Editing a helical minibinder against Staphylococcus UreE

The binder covers a patch of strands and loops on UreE, a urease accessory protein from Staphylococcus. Exposed isoleucines lie among arginines and lysines there, offering both nonpolar surface and positive charge to the binder, a 75-residue chain that meets the patch with helices 1 and 2.

Target sequence: MIVEEIQGNIAHLSPDEKNIHTEKVYLENSDLVKRIQRVTTDHGNEIGIRLKNPIDLQYGDILYKDDDNMIIVDVNSEDLLVIKPRSLKEMGDIAHQLGNRHMPAQFTETEMLVQYDYLVEDLLKDLGIPYSHEARKVNQAFRHIGHSHD

Starting binder: NNNSVDDEDALDGFILLKDALEEMAAAGVEGFNYSADEFYDAADKVFEYIEENGGSITASEFESMLEDIVDMFFQ

Nothing here is measured: every structure and outcome is computed. Each variant is built on and compared with the reference, the best design so far.

1. Tyr40Gln and Asp44Tyr alter helix 2. Tyr40 lies against target Arg35 and Ile36 and hydrogen-bonds to the Arg35 backbone, while Asp44 forms salt bridges with target Arg35 and Arg50. Should these edits be made, predicted recognition will deteriorate sharply. No reliable pose emerges, plausibly because ring packing and charge pairing are removed together.

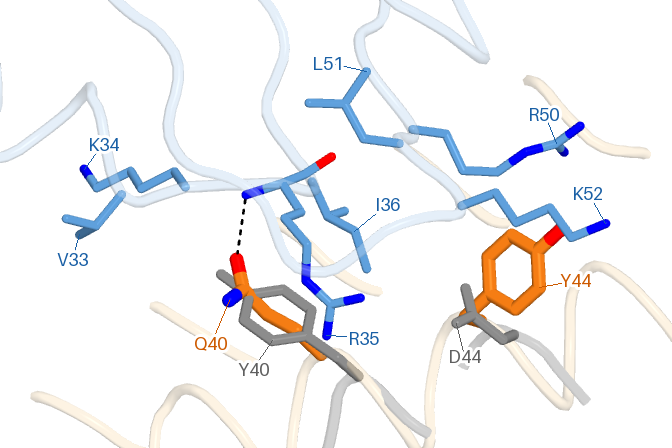
Tyr40Gln and Asp44Tyr near target Arg35, Ile36 and Arg50, with old side chains gray, new ones orange and target residues blue. In every panel, a dashed line is a polar contact in that particular model; a bond that most other predictions lack is treated as absent in the text.

2. Leu11Tyr and Asp12Asn alter helix 1, where Leu11 touches target Ile2, Gly48 and Arg50, and Asp12 pairs with target Arg38. Predicted binding under these edits is severely impaired. The binder's placement becomes uncertain. Tyrosine may be too bulky, and neutral asparagine cannot form a salt bridge.

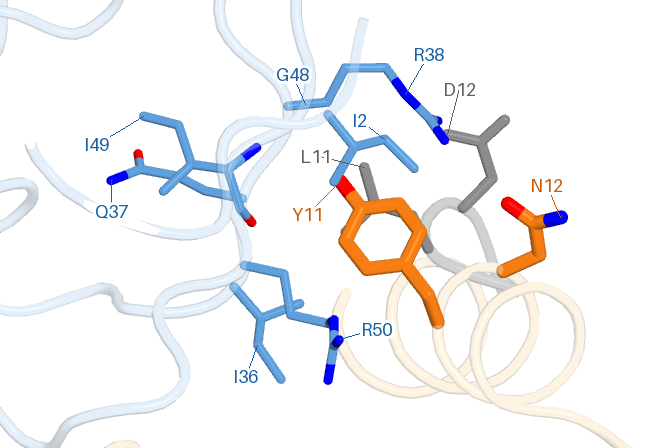
Leu11Tyr and Asp12Asn with target Ile2, Arg38, Gly48 and Arg50.

3. Asp7Gly removes a side chain resting on target Ile2, and Tyr40Asn replaces the ring beside target Arg35 and Ile36. If they are introduced, the computed verdict will be major impairment. Gly7 only grazes Ile2, and Asn40 keeps Arg35 but loses Ile36 and the hydrogen bond. Reduced packing is a likely cause, and glycine may also loosen the helix.

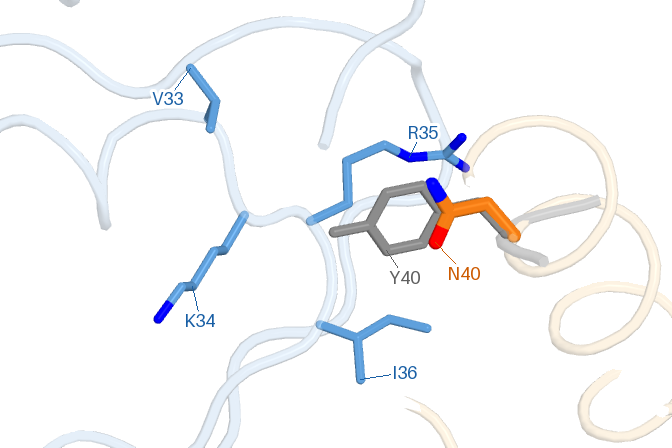
Tyr40Asn beside target Lys34, Arg35 and Ile36.

4. Glu8Gly comes with Phe47Glu. Glu8 hydrogen-bonds to the target's Met1 backbone, touches Ile2, and holds Arg38 through a salt bridge and its own backbone; Phe47 leans on target Arg50. With these edits, modelled recognition deteriorates greatly. No dependable pose is found, perhaps because both helices give up an anchor.

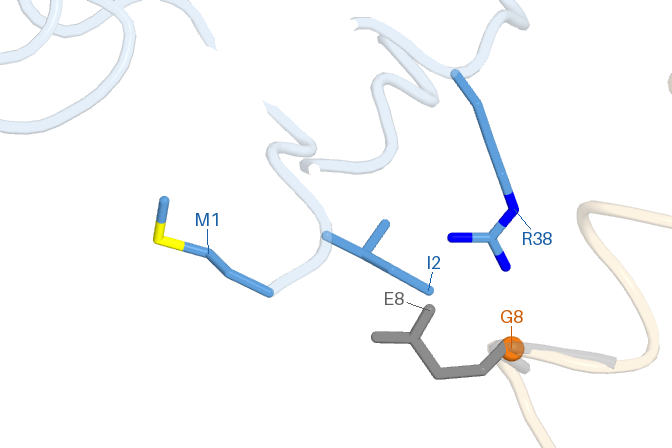
Glu8Gly with target Met1, Ile2 and Arg38.

5. Ile15Pro changes a residue covering target Ile36, Gln37 and Arg38, and Ala43Arg changes one that just brushes Ile36. Expected binding is badly impaired, and the model cannot place the binder with confidence. Proline tends to break helices, and arginine adds positive charge near an already positive patch, so either could be responsible.

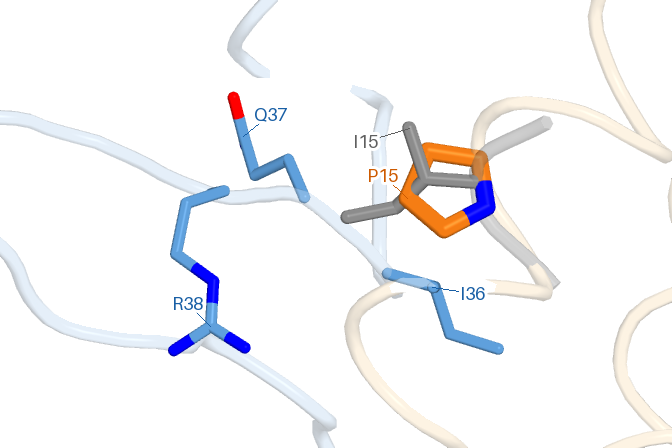
Ile15Pro laid onto the reference's pose, with target Ile36, Gln37 and Arg38.

6. Phe14Leu replaces a ring that scarcely reaches target Ile36, and Ile15Val shortens its neighbour on target Ile36, Gln37 and Arg38. The predicted verdict is improvement, and this variant becomes the reference. Leu14 has no stable target contact, Val15 keeps Ile36 and Gln37, and binder Leu11 now meets Arg38. Smaller side chains may let the helix settle more comfortably, though the contacts do not clearly explain the gain.

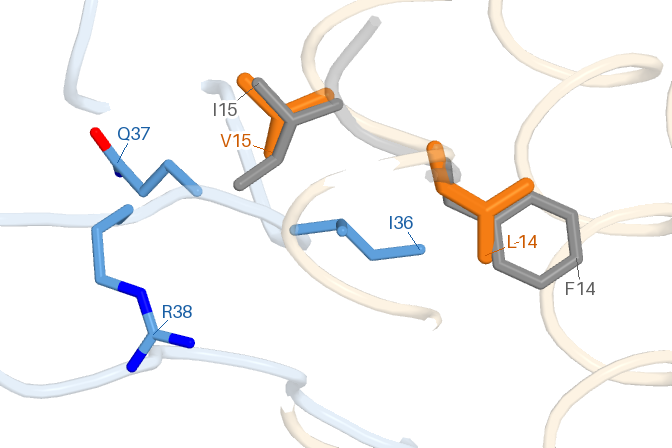
Phe14Leu and Ile15Val with target Ile36, Gln37 and Arg38.

7. Tyr40Arg and Phe47Trp replace the rings lying on target Arg35 and Ile36 and on target Arg50, respectively. Should they be made, predicted recognition will deteriorate steeply. No trustworthy pose results. The new arginine may be repelled by Arg35, and tryptophan may be too large for its place.

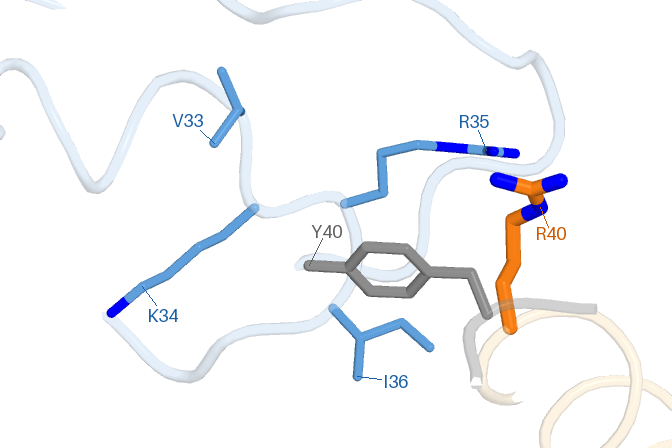
Tyr40Arg beside target Lys34, Arg35 and Ile36.

8. Glu8Met removes the acid that engages target Met1, Ile2 and Arg38, while Phe47Trp again enlarges the ring on target Arg50. Modelled binding is heavily impaired. Met8 touches target Arg38 and Gly48 without any polar bond. Trp47 still meets Arg50, but binder Asp44 loses its salt bridge there. Nonpolar contact seems a poor substitute for these charge pairs.

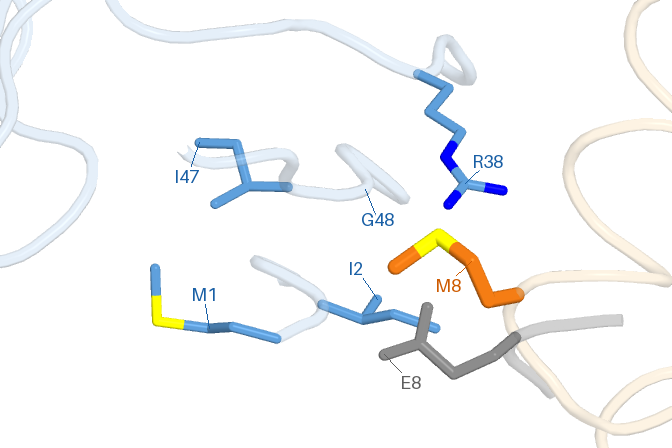
Glu8Met with target Met1, Ile2, Arg38 and Gly48.

9. Val15Leu enlarges the residue on target Ile36 and Gln37, and Asp44Glu lengthens the acid between target Arg35 and Arg50. If they are introduced, the computed verdict will be impairment. Leu15 reaches Arg38 as well, while Glu44 keeps Arg50 and touches target Lys52 but releases Arg35. Aspartate's shorter reach may be better suited to spanning the arginines.

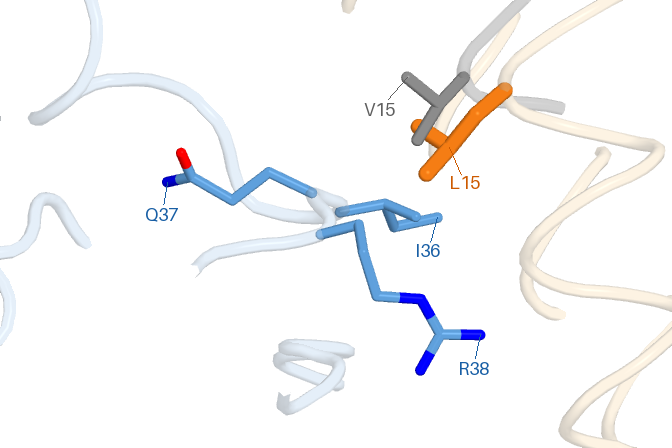
Val15Leu with target Ile36, Gln37 and Arg38.

10. Leu11Ala trims the side chain on target Ile2, Arg38 and Gly48, and Asp41Met replaces an acid at the fringe of target Arg35. Predicted recognition deteriorates drastically, and no convincing pose remains. Alanine probably leaves a hollow in the middle of the interface, although the lost negative charge could contribute.

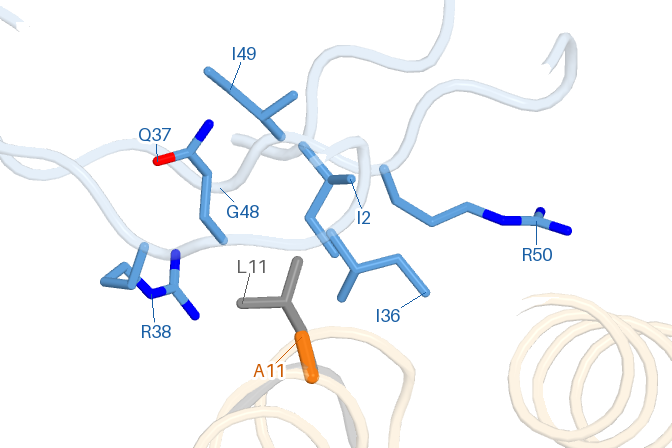
Leu11Ala laid onto the reference's pose, with target Ile2, Arg38 and Gly48.

11. Leu11Phe puts a ring where leucine meets target Ile2, Arg38 and Gly48, and Phe47Tyr adds a hydroxyl to the ring on target Arg50. Expected binding is greatly impaired, with the binder's position left unresolved. As with the earlier tyrosine, an aromatic group may not fit at position 11, though neither edit is tested alone.

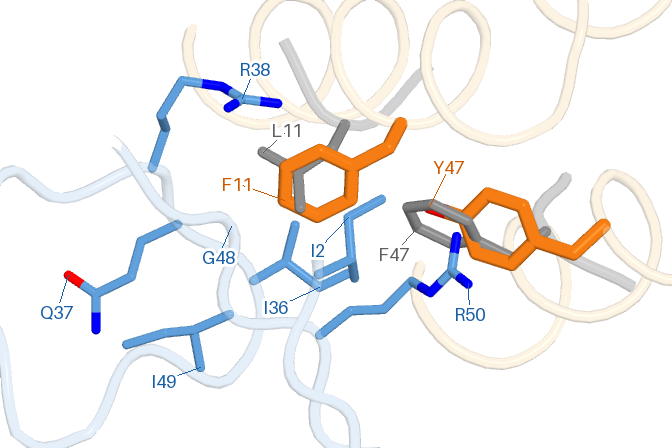
Leu11Phe and Phe47Tyr with target Ile2, Arg38, Gly48 and Arg50.

12. Leu11Ile reshapes the side chain on target Ile2, Arg38 and Gly48, while Lys18Gln neutralizes a residue with no lasting target contact. The predicted verdict is improvement, and both edits enter the reference. Ile11 spans target Ile2, Ile36, Gly48 and Arg50, and Gln18 skims Ile36. Binder Leu14 now reaches Ile36, and Tyr40 adds target Lys34. Closer nonpolar fit, less positive charge, or both may account for the gain.

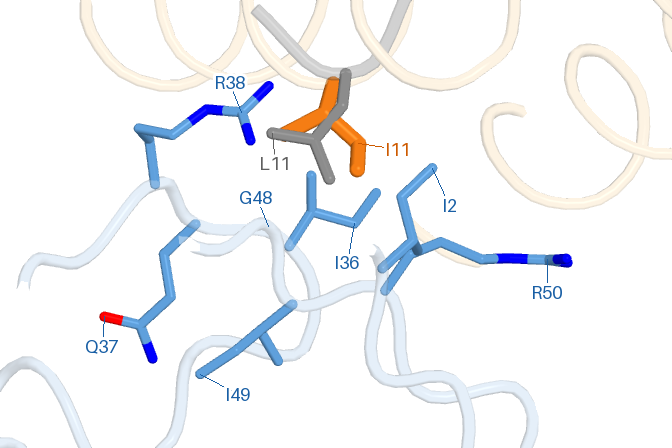
Leu11Ile with target Ile2, Ile36, Arg38, Gly48 and Arg50.

13. Glu8Leu removes the acid bonded to target Met1 and Arg38, and Ala43Met extends a side chain that hardly reaches target Ile36. Should they be made, modelled recognition will deteriorate. Leu8 rests on target Ile2 and Arg38 without polar bonds. Met43 reaches Arg35, Ile36 and Arg50, but binder Tyr40 loses Lys34 and Ile36, suggesting that the added bulk displaces existing packing.

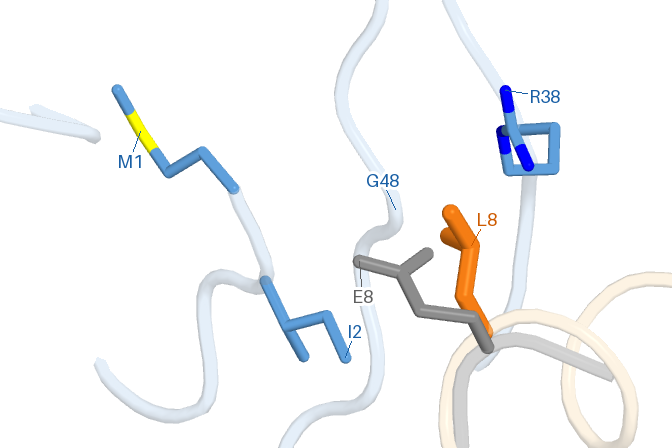
Glu8Leu with target Met1, Ile2 and Arg38.

14. Asp7Tyr replaces an acid touching target Ile2 near the like-charged target Glu4. Tyr40Glu replaces the ring along target Lys34, Arg35 and Ile36. Predicted binding is impaired. Tyr7 hydrogen-bonds to target Glu4 and Arg50, and Glu40 gains a salt bridge with Arg35, yet both Glu40 and binder Leu14 are out of contact with Ile36. Covering that isoleucine may matter more than the added polar bonds.

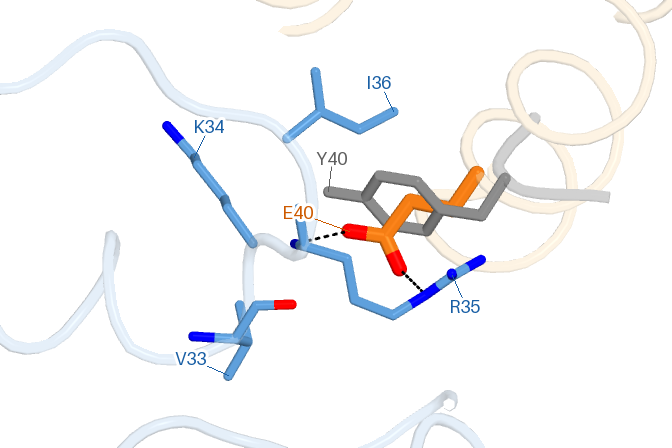
Tyr40Glu beside target Lys34, Arg35 and Ile36.

15. Asp7Val and Glu8Asn neutralize adjacent acids on target Ile2, the first near target Glu4 and the second bonded to target Met1 and Arg38. If they are introduced, the computed verdict will be impairment. Val7 keeps Ile2 without the charge repulsion. Asn8 hydrogen-bonds to Arg38 but loses the salt bridge and the Met1 bond, again suggesting that glutamate's charge and reach count.

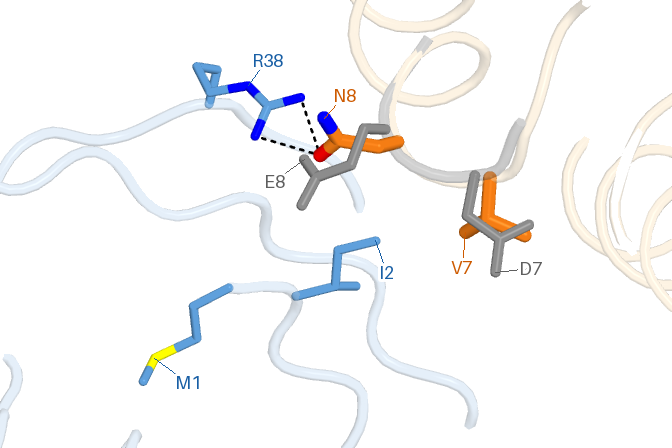
Asp7Val and Glu8Asn with target Met1, Ile2 and Arg38.

16. Ile11His changes the residue on target Ile2, Ile36, Gly48 and Arg50, and Asp12Glu lengthens an acid paired with target Arg38. Predicted recognition deteriorates markedly. His11 hydrogen-bonds to Arg38 and the target's Ile49 backbone but leaves Ile36 and Arg50, while Glu12 touches Arg38 without a salt bridge. A polar ring probably suits this largely nonpolar spot poorly.

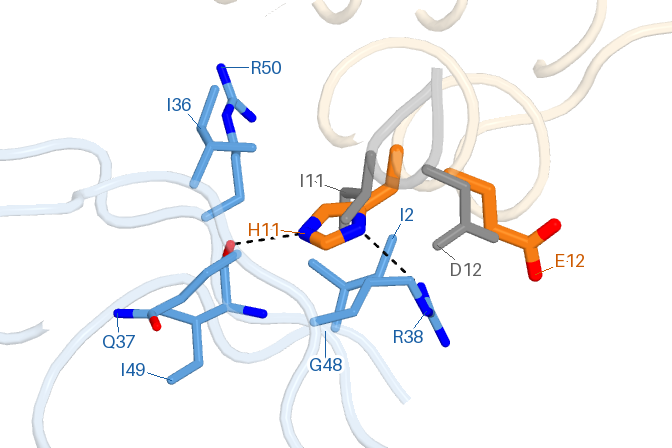
Ile11His and Asp12Glu with target Ile2, Ile36, Arg38 and Ile49.

17. Ile11Leu restores leucine at the site touching target Ile2, Ile36, Gly48 and Arg50, and Ala43Phe sets a ring where alanine just brushes Ile36. Modelled binding is strongly impaired. Leu11 loses Arg50, Phe43 meets target Arg35, Ile36 and Arg50, and binder Leu14 and Tyr40 lose Ile36 and Lys34, respectively. Leucine served in earlier references, so crowding at position 43 is a plausible contributor.

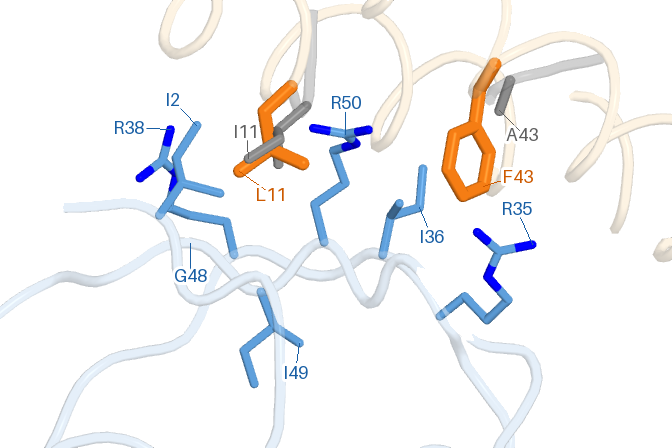
Ile11Leu and Ala43Phe with target Ile2, Arg35, Ile36 and Arg50.

18. Asp7Lys reverses the charge beside target Ile2 and Glu4, while Glu38Asp shortens a binder residue with no regular target contact. The predicted verdict is essentially no change, so the reference stays. Lys7 keeps Ile2 and forms a salt bridge with Glu4, and Asp38 stays clear of the target. Binder Glu51 now sits near Glu4, a repulsion that may offset the new pairing.

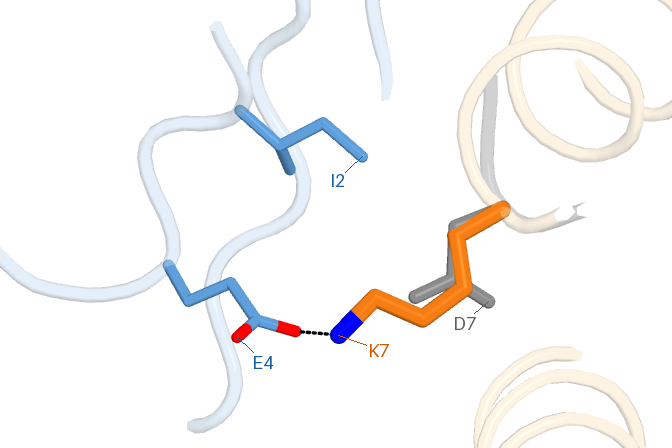
Asp7Lys with target Ile2 and Glu4.

19. Gln18His changes a residue skimming target Ile36, and Phe47Leu removes the ring on target Arg50. Should they be made, predicted recognition will deteriorate severely. His18 makes no stable target contact. Leu47 still touches Arg50, but binder Ile11 loses target Gly48 and Arg50. A flat ring may support the arginine, and the packing around it, better than leucine does.

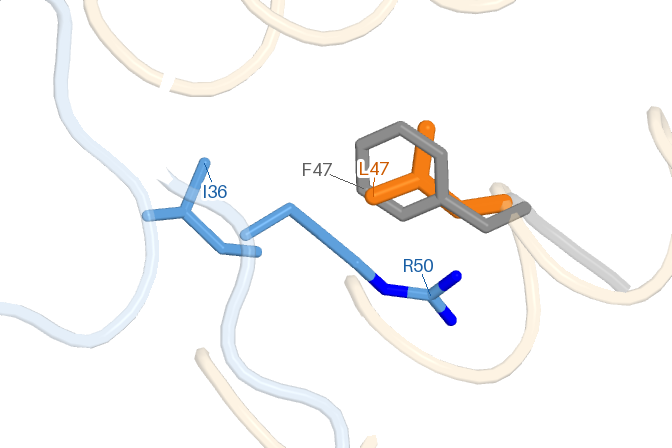
Phe47Leu with target Ile36 and Arg50.

The best design overall is variant 12, which carries Leu11Ile, Phe14Leu, Ile15Val and Lys18Gln. It is predicted to bind far better than the starting design, and its interface is modelled with confidence.

Final binder: NNNSVDDEDAIDGLVLLQDALEEMAAAGVEGFNYSADEFYDAADKVFEYIEENGGSITASEFESMLEDIVDMFFQ

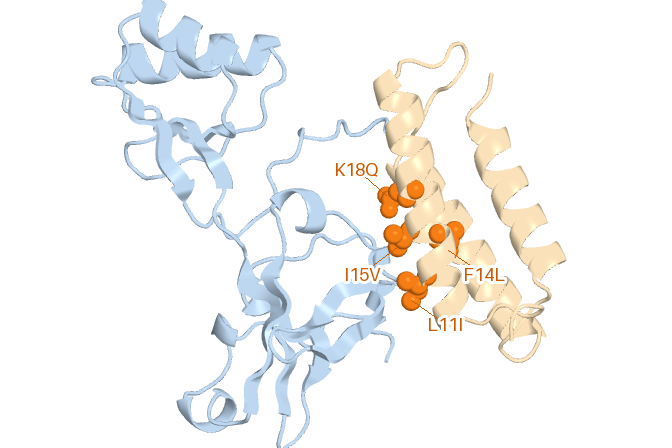
The final complex, with the target pale blue, the binder pale orange and side chains that differ from the start as orange spheres.

The predictions favor a compact nonpolar centre flanked by acids, although paired edits leave each position's share uncertain. On binder helix 1, they favor isoleucine at 11, spanning target Ile2, Ile36, Gly48 and Arg50, with modest aliphatic side chains at 14 and 15 over Ile36. Glu8 and Asp12 supply negative charge to target Arg38, and Glu8 also reaches the Met1 backbone. Position 7 appears to accept either charge, and neutral glutamine suits position 18.

On helix 2, the predictions favor Tyr40 along target Lys34, Arg35 and Ile36, the short acid Asp44 between Arg35 and Arg50, and Phe47 against Arg50. They argue against rings or alanine at 11, bulk at 43, glycine or proline in the contact helix, and replacing the rings at 40 and 47 or the acids at 8, 12 and 44, even when the replacement makes new contacts.